Researcher: The target is a tRNA nuclease CdiA C-terminal domain-containing protein from Coriobacteriia.

Target sequence: MKNNQGKIIIAPDINLWEQEYETAQALAKAGLTVEFVRRSEENRRTSADAVINGLVWEMKAPKADNARAIDRNLRRALHQSANIIFDSRRMKKLPDAVIERELRKHAQEVRSIKHLWFINRRQEIIDIK

Starting minibinder: QFASKEEMLSAFKAYVYEMQARGLFSEEESREKIARMESLLKNSKNMEYFLATFENVVRLGEANAAQ

Predicted structure:
């Protein structure tokens, strides 16, 4: 039995979207533990924070497969966290090389991004920033 | 663990109704959990996601029982 797989831990009463779970699956396969916890108790109960290695991450897995979608998703993610995971596996038309180049460009230009991980269609976790 | 989506859904409903009967889930909560599972089984191909969803509901029932 394998003991070095990462884990996906979901706090009770948290409902995940399928794409959030699938992003977490890729991270766990790479050995990371992803914990989904409730956001502030006073606020909405419709979303959860993803905690990895003690940091809160915002996960984006857009379907729209154009360069504007990359920019838009990074800008929206920054409203929630400076630590971003971008999962391209639902973006069917753009090559991963193009997506990676765009992500590296944004990471250079946008100082408020502190960490950016890219999950490509080969399910590799690439450290952009 | 389950031979079909119908068997999984039946087992899930049985668990949720048992938790409702024990006062650990409200009637509204039970209805929402069942509707969500029905929707997931209809619209998704990811069996591990379904099983994780079921397990999380079991963990919630266990947490409520410990209070």
């Amino acid at each position: 039995m394998k003991n070095n797989q990462g884990k996906i831990i979901i706090a009770p009463d948290i409902n995940l979207w399928e794409q959030e779970y699938e992003t977490a699956q890729a991270l766990a396969k790479a050995g990371l533990t992803v914990e989904f916890v409730r956001r502030s108790e006073e606020n909405r109960r419709t979303s959860a924070d993803a905690v990895i290695n003690g940091l809160v991450w915002e996960m984006k897995a857009p379907k729209a497969d154009n360069a504007r979608a990359i920019d838009r998703n990074l800008r929206r993610a920054l409203h929630q966290s400076a630590n971003i995971i971008f999962d391209s596996r639902r973006m069917k038309k753009l090559p991963d090389a193009v997506i990676e180049r765009e992500l590296r460009k944004h990471a250079q230009e946008v100082r408020s991004i502190k960490h950016l991980w890219f999950i490509n269609r080969r399910q590799e976790i690439i450290d952009i920033k | 663990q389950f031979a079909s989506k119908e068997e999984m859904l039946s087992a899930f409903k049985a668990y949720v109704y048992e938790m409702q009967a024990r006062g650990l889930f409200s009637e509204e909560e039970s209805r929402e959990k069942i509707a969500r599972m029905e929707s997931l089984l209809k619209n998704s191909k990811n069996m591990e996601y379904f099983l994780a969803t079921f397990e999380n509901v079991v963990r919630l029932g266990e947490a409520n029982a410990a209070q």

Modeller: All structures and binding effects discussed here are inferred by computation, not measured.

Researcher: What does Y49F/R59K, in the binder's third helix, do in the first trial?

Modeller: Predicted binding is improved, and this variant becomes the parent sequence. Phe49 loses the tyrosine's hydrogen bonds to the backbone of target Leu16 and Glu18, but rests against both residues and Tyr21. Lys59 keeps the arginine's hydrogen bond to the backbone of target Ile10. These contacts don't explain the gain, and neither swap can be credited alone.

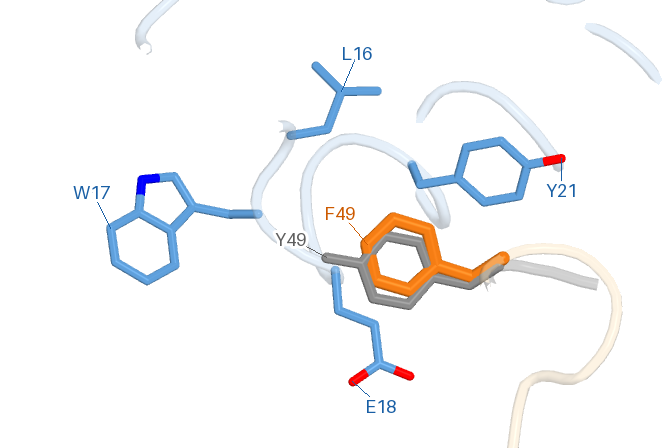
Y49F beside target Leu16, Trp17, Glu18 and Tyr21, with the old side chain gray, the new one orange and target residues blue. Throughout, dashed lines are the polar contacts of just the one model drawn; the discussion ignores those that don't recur across predictions.

Researcher: What about R36W, in the binder's second helix?

Modeller: It is computed to be strongly unfavorable. Arg36 lies against target Asn15 and hydrogen-bonds to the backbone of Leu16. Tryptophan contacts target Asn15 and Trp17 but loses that bond, which suggests that an aromatic surface cannot replace a long, flexible hydrogen-bond donor here.

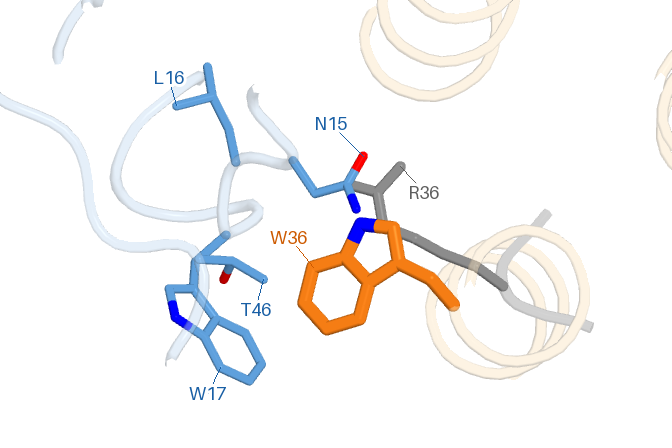
R36W with target Asn15, Leu16, Trp17 and Thr46.

Researcher: And a small side chain there, with R36A?

Modeller: That is a far poorer predicted binder than the parent sequence. Alanine has neither the reach nor the donor groups that arginine uses at target Asn15 and Leu16. The binder can no longer be placed reliably, so there are no new contacts to interpret.

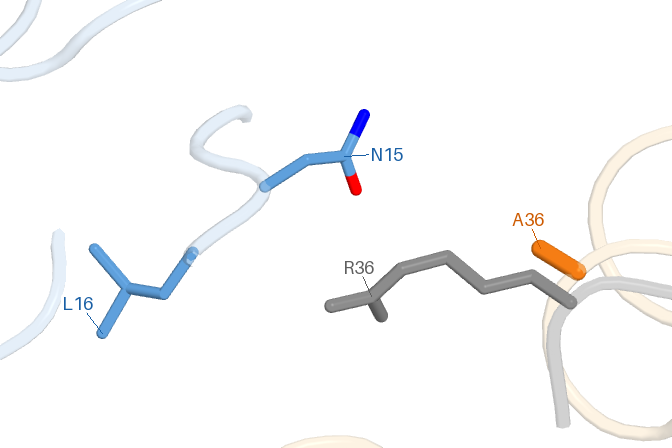
R36A with target Asn15 and Leu16.

Researcher: How does F49Y/F50M fare in the third helix?

Modeller: The pair is computed to be favorable and is carried forward. Tyr49 regains its hydrogen bonds to the backbone of target Leu16 and Glu18, along with contact with Trp17. Binder Arg36 also gains a hydrogen bond to target Asn15. Position 50 makes no lasting target contact as either residue, so any effect of methionine is probably indirect. This trial doesn't separate the two swaps.

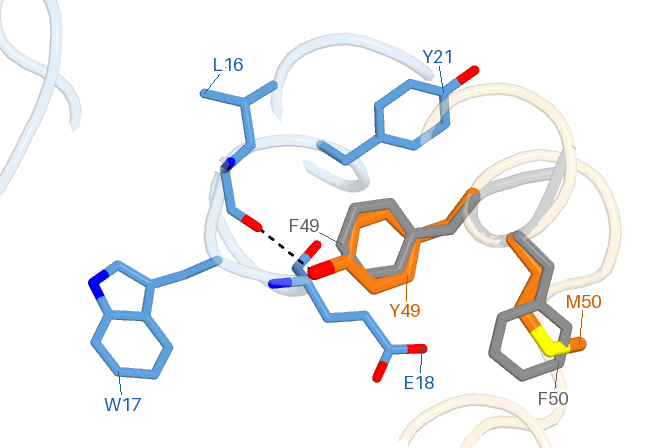
F49Y/F50M with target Leu16, Trp17, Glu18 and Tyr21.

Researcher: What happens with K59W, farther along that helix?

Modeller: Predicted binding is sharply reduced. In the parent sequence, Lys59 now rests against target Pro12. Tryptophan meets target Ile10 and Tyr21 instead, and the binder docks differently. The bulky ring may be hard to accommodate in the original arrangement.

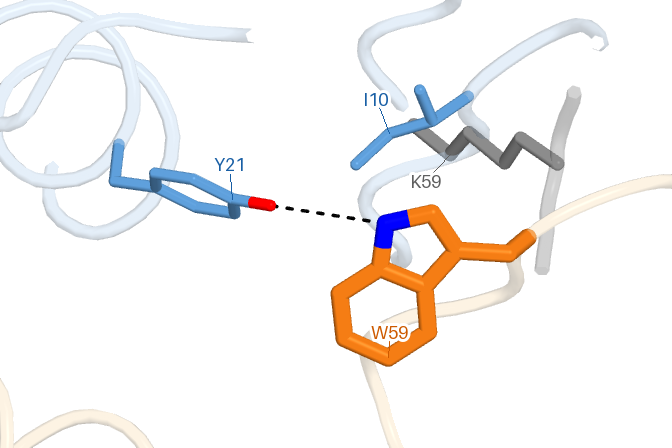
K59W with target Ile10 and Tyr21, the old binder superimposed on the new pose.

Researcher: And E48N/K59A, which shortens two side chains on that helix?

Modeller: The variant is a poorer predicted binder. Glu48 hydrogen-bonds to target Gln25, whereas asparagine only grazes Gln25 and Tyr21. Ala59 retains little of the lysine's contact with target Pro12. Lost reach could matter at either position, and both swaps also remove a charge.

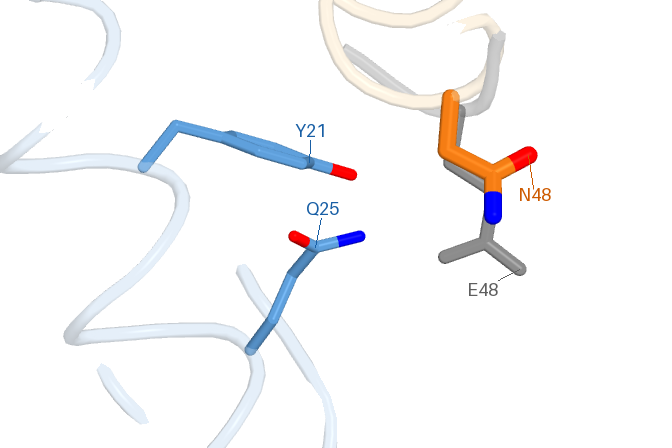
E48N with target Tyr21 and Gln25.

Researcher: What does Y49M/L60V do, also in the third helix?

Modeller: It is computed to be highly unfavorable. In the parent sequence, Tyr49 hydrogen-bonds to the target backbone and nestles among Leu16, Trp17, Glu18 and Tyr21, while Leu60 covers target Pro12 and Asp13. The variant has no dependable bound arrangement. Methionine lacks the ring and hydroxyl, and valine is shorter than leucine, so either could contribute.

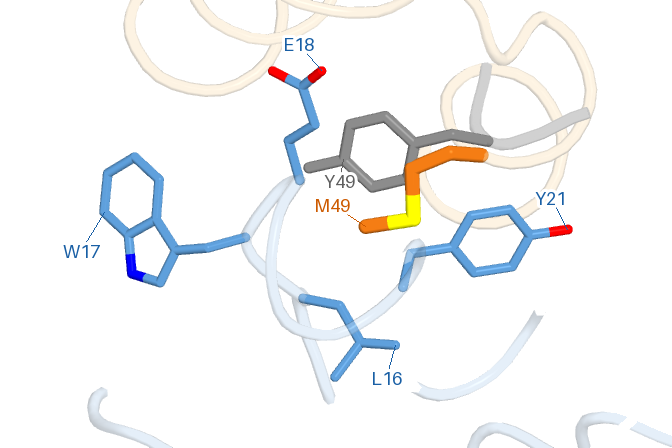
Y49M with target Leu16, Trp17, Glu18 and Tyr21.

Researcher: How about E48V/K59L, trading two charged side chains for hydrophobic ones?

Modeller: Predicted binding is greatly reduced, and the binder's placement becomes uncertain. Valine cannot make the glutamate's hydrogen bond to target Gln25, and leucine removes the amino group from the side chain beside target Pro12. This trial alone cannot apportion the loss.

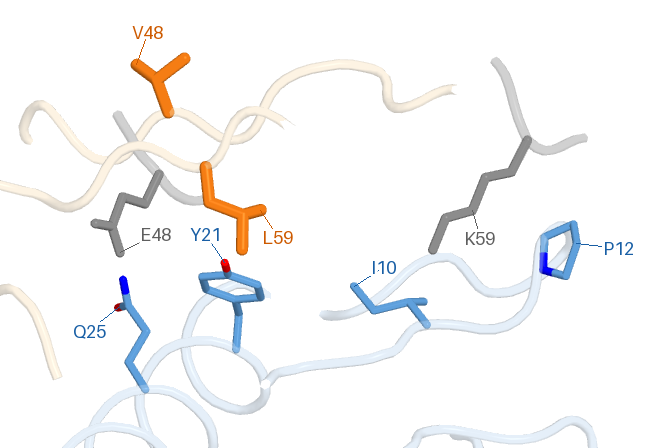
E48V/K59L with target Ile10, Pro12, Tyr21 and Gln25, the variant superimposed on the earlier design's pose.

Researcher: What comes of R36A/Y49M, spanning the second and third helices?

Modeller: It is a much poorer predicted binder, with no convincing docked position. The swaps remove both side chains that hydrogen-bond to the backbone of target Leu16, as well as the ring beside Trp17 and Tyr21. R36A is already very damaging alone in an earlier parent sequence, so this says little about methionine itself.

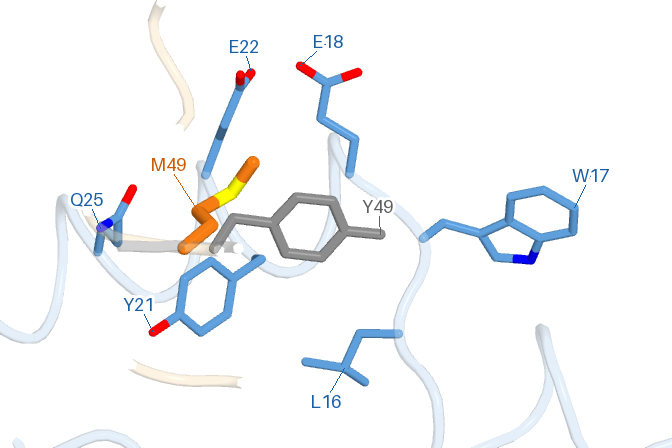
Y49M with target Leu16, Trp17, Glu18, Tyr21, Glu22 and Gln25.

Researcher: And R36Q/Y49I at the same positions?

Modeller: This pair is also computed to be strongly unfavorable, and no trustworthy complex emerges. Glutamine can donate hydrogen bonds, but it is neutral and shorter than arginine, so it may not reach target Leu16. Isoleucine offers a branched hydrocarbon where tyrosine presents a flat ring to target Trp17 and Tyr21. Either change could be responsible.

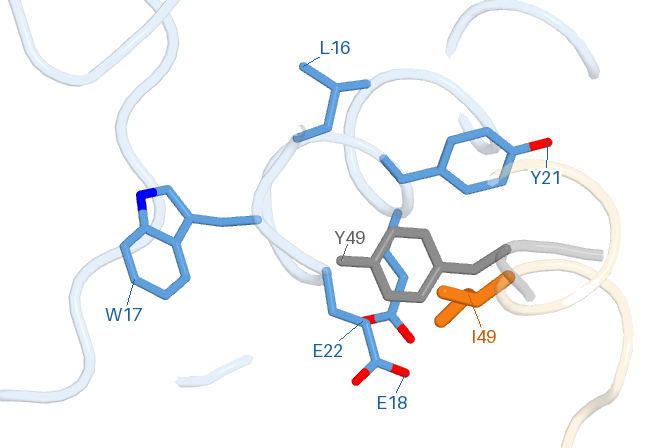
Y49I with target Leu16, Trp17, Glu18, Tyr21 and Glu22, the variant superimposed on the earlier design's pose.

Researcher: What does L40I do in the second helix?

Modeller: It gives a better predicted binder, and Ile40 joins the parent sequence. Neither leucine nor isoleucine is in consistent contact with the target, so the contacts don't account for the gain. Moving the side chain's branch point might adjust packing within the binder, but that is conjecture.

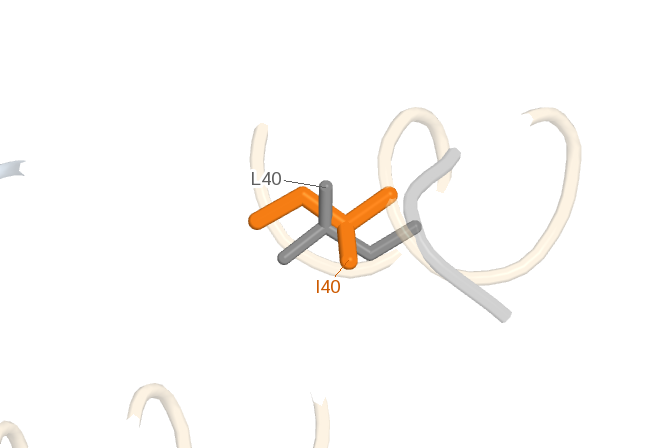
L40I, with no target residue near enough to be drawn.

Researcher: How does M47P/N56T fare in the third helix?

Modeller: Predicted binding is severely reduced, leaving no well-defined binding mode. Asn56 lies against target Ile10 and hydrogen-bonds to the backbone of Ala11, Pro12 and Ile14, a network that the shorter threonine is unlikely to reproduce. Met47 has no persistent target contact, but proline restricts the backbone and could alter the start of the helix. The two effects can't be separated here.

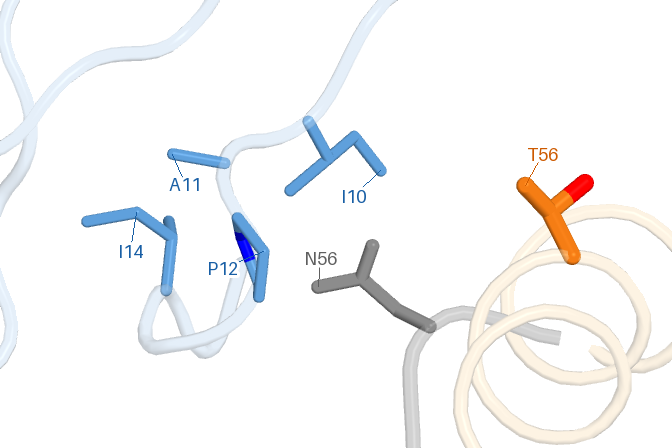
N56T with target Ile10, Ala11, Pro12 and Ile14, the variant superimposed on the earlier design's pose.

Researcher: What about E48V by itself?

Modeller: Even alone, it is computed to be highly unfavorable. The group that hydrogen-bonds to target Gln25 is gone, and the binder has no reliable placement. Valine also tends to suit helices poorly, which may add to the cost. This swap could be enough to explain the E48V/K59L result, leaving the effect of Leu59 unknown.

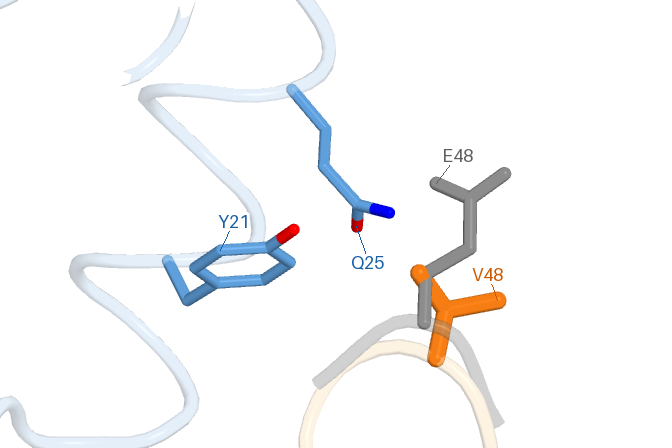
E48V with target Tyr21 and Gln25.

Researcher: And R36K/A63E, in the second helix and near the end of the third?

Modeller: Predicted binding is reduced. Lys36 keeps the hydrogen bond to the backbone of target Leu16, but loses the arginine's hydrogen bond and packing with Asn15. Glu63 reaches target Pro12, where alanine has no regular contact. Perhaps that addition fails to offset the loss at Asn15, though neither swap is tested alone.

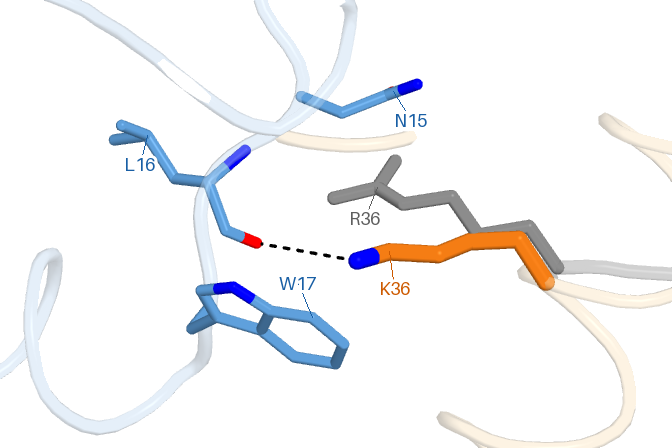
R36K with target Asn15, Leu16 and Trp17.

Researcher: What happens with two aromatic swaps, R36F/Y49W?

Modeller: The result is a far poorer predicted binder, and it shifts on the target. Phe36 still touches target Asn15 but loses the hydrogen bonds to Asn15 and Leu16. Trp49 keeps the contacts with target Trp17, Glu18 and Tyr21 and the backbone bond to Leu16, while losing the one to Glu18. The earlier R36W result makes Phe36 a plausible cause, but the larger ring at position 49 may contribute.

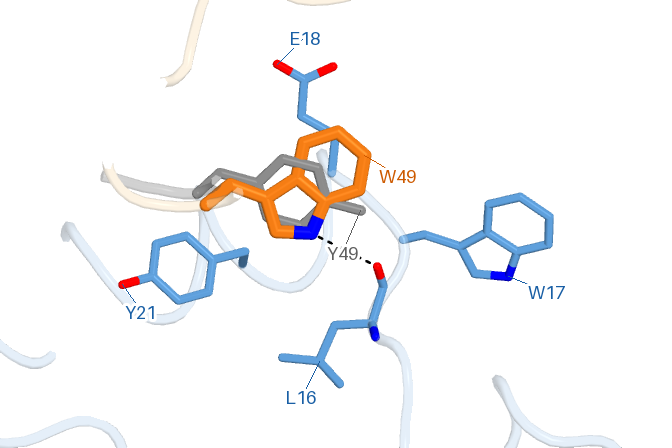
Y49W with target Leu16, Trp17, Glu18 and Tyr21.

Researcher: How does E48L compare with the parent sequence?

Modeller: It is computed to be unfavorable, though less so than valine. Leucine gives up the hydrogen bond to target Gln25 and only brushes that residue and Tyr21. Since leucine suits helices well, the loss suggests that the glutamate's polar tip matters in its own right.

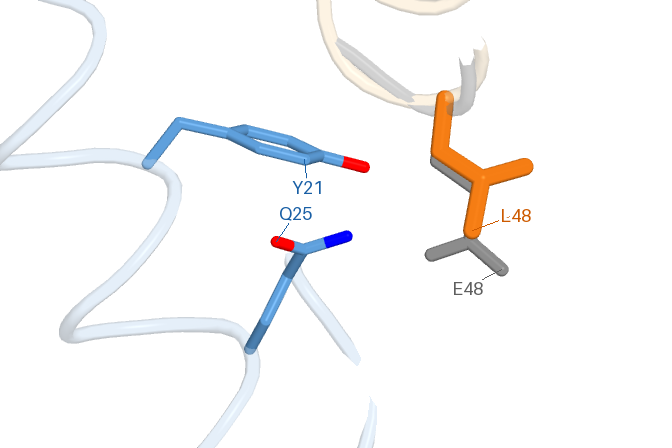
E48L with target Tyr21 and Gln25.

Researcher: And Y49F on its own?

Modeller: Predicted binding is essentially unchanged, and the parent sequence keeps Tyr49. Phenylalanine loses the hydrogen bonds to the backbone of target Leu16 and Glu18 but preserves the packing against Trp17, Glu18 and Tyr21. The ring therefore seems to matter more than the hydroxyl. This hints that R59K and F50M drive the gains of their respective pairs, although those trials start from different sequences.

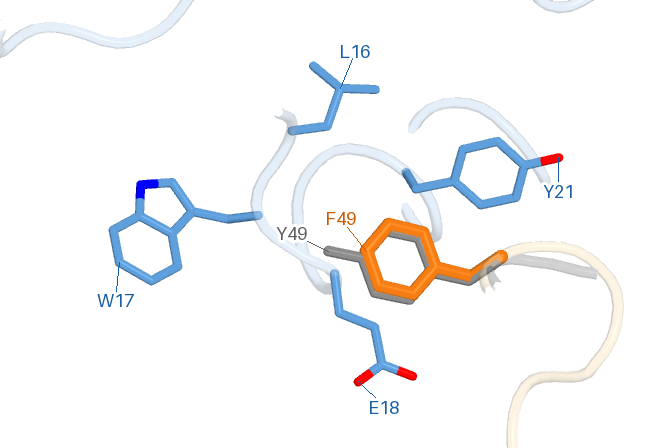
Y49F with target Leu16, Trp17, Glu18 and Tyr21.

Researcher: Which design ranks highest overall?

Modeller: The one carrying L40I/F50M/R59K relative to the start. It is a far better predicted binder than the starting design, and its interface is modelled with confidence.

Final sequence: QFASKEEMLSAFKAYVYEMQARGLFSEEESREKIARMESILKNSKNMEYMLATFENVVKLGEANAAQ

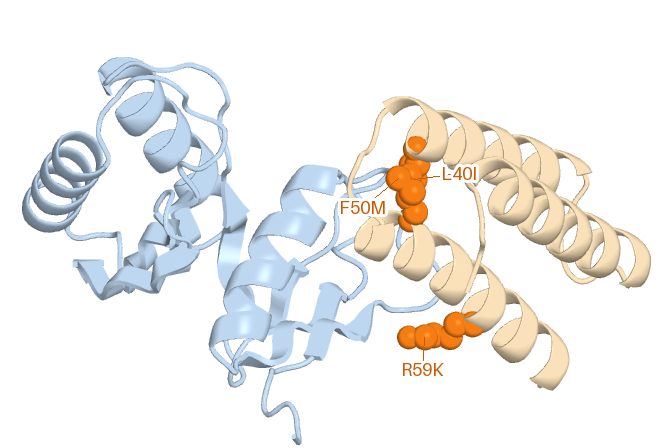
The whole final complex, with the target pale blue, the binder pale orange and side chains that differ from the start as orange spheres.

Researcher: What does this target want from a binder?

Modeller: The predictions favor hydrogen bonds to the target's backbone from Ile10 to Leu16, combined with packing and polar contacts on the helix that follows. At binder position 36 they favor arginine, whose long, polar side chain engages both target Asn15 and Leu16. At position 49 they favor a tyrosine or phenylalanine ring against target Trp17, Glu18 and Tyr21, and at position 48 a glutamate reaching target Gln25.

The best design also holds Asn56 against the target loop's backbone, Lys59 beside target Ile10 and Pro12, and Leu60 on target Pro12, although the evidence for positions 56 and 60 comes only from paired swaps. Binder Ser44 hydrogen-bonds to target Glu18, binder Asn46 to target Glu22 and Gln25, and the small Ala52 sits against target Tyr21, but no trial varies these. Ile40 and Met50 are worth keeping despite their lack of direct contact.

The predictions argue against alanine or aromatic residues at position 36, hydrophobic replacements for Glu48, and tryptophan at position 59. Every variant without a ring at position 49 also fares badly, always alongside another swap. Overall, they favor preserving polar reach around that ring over adding hydrophobic bulk.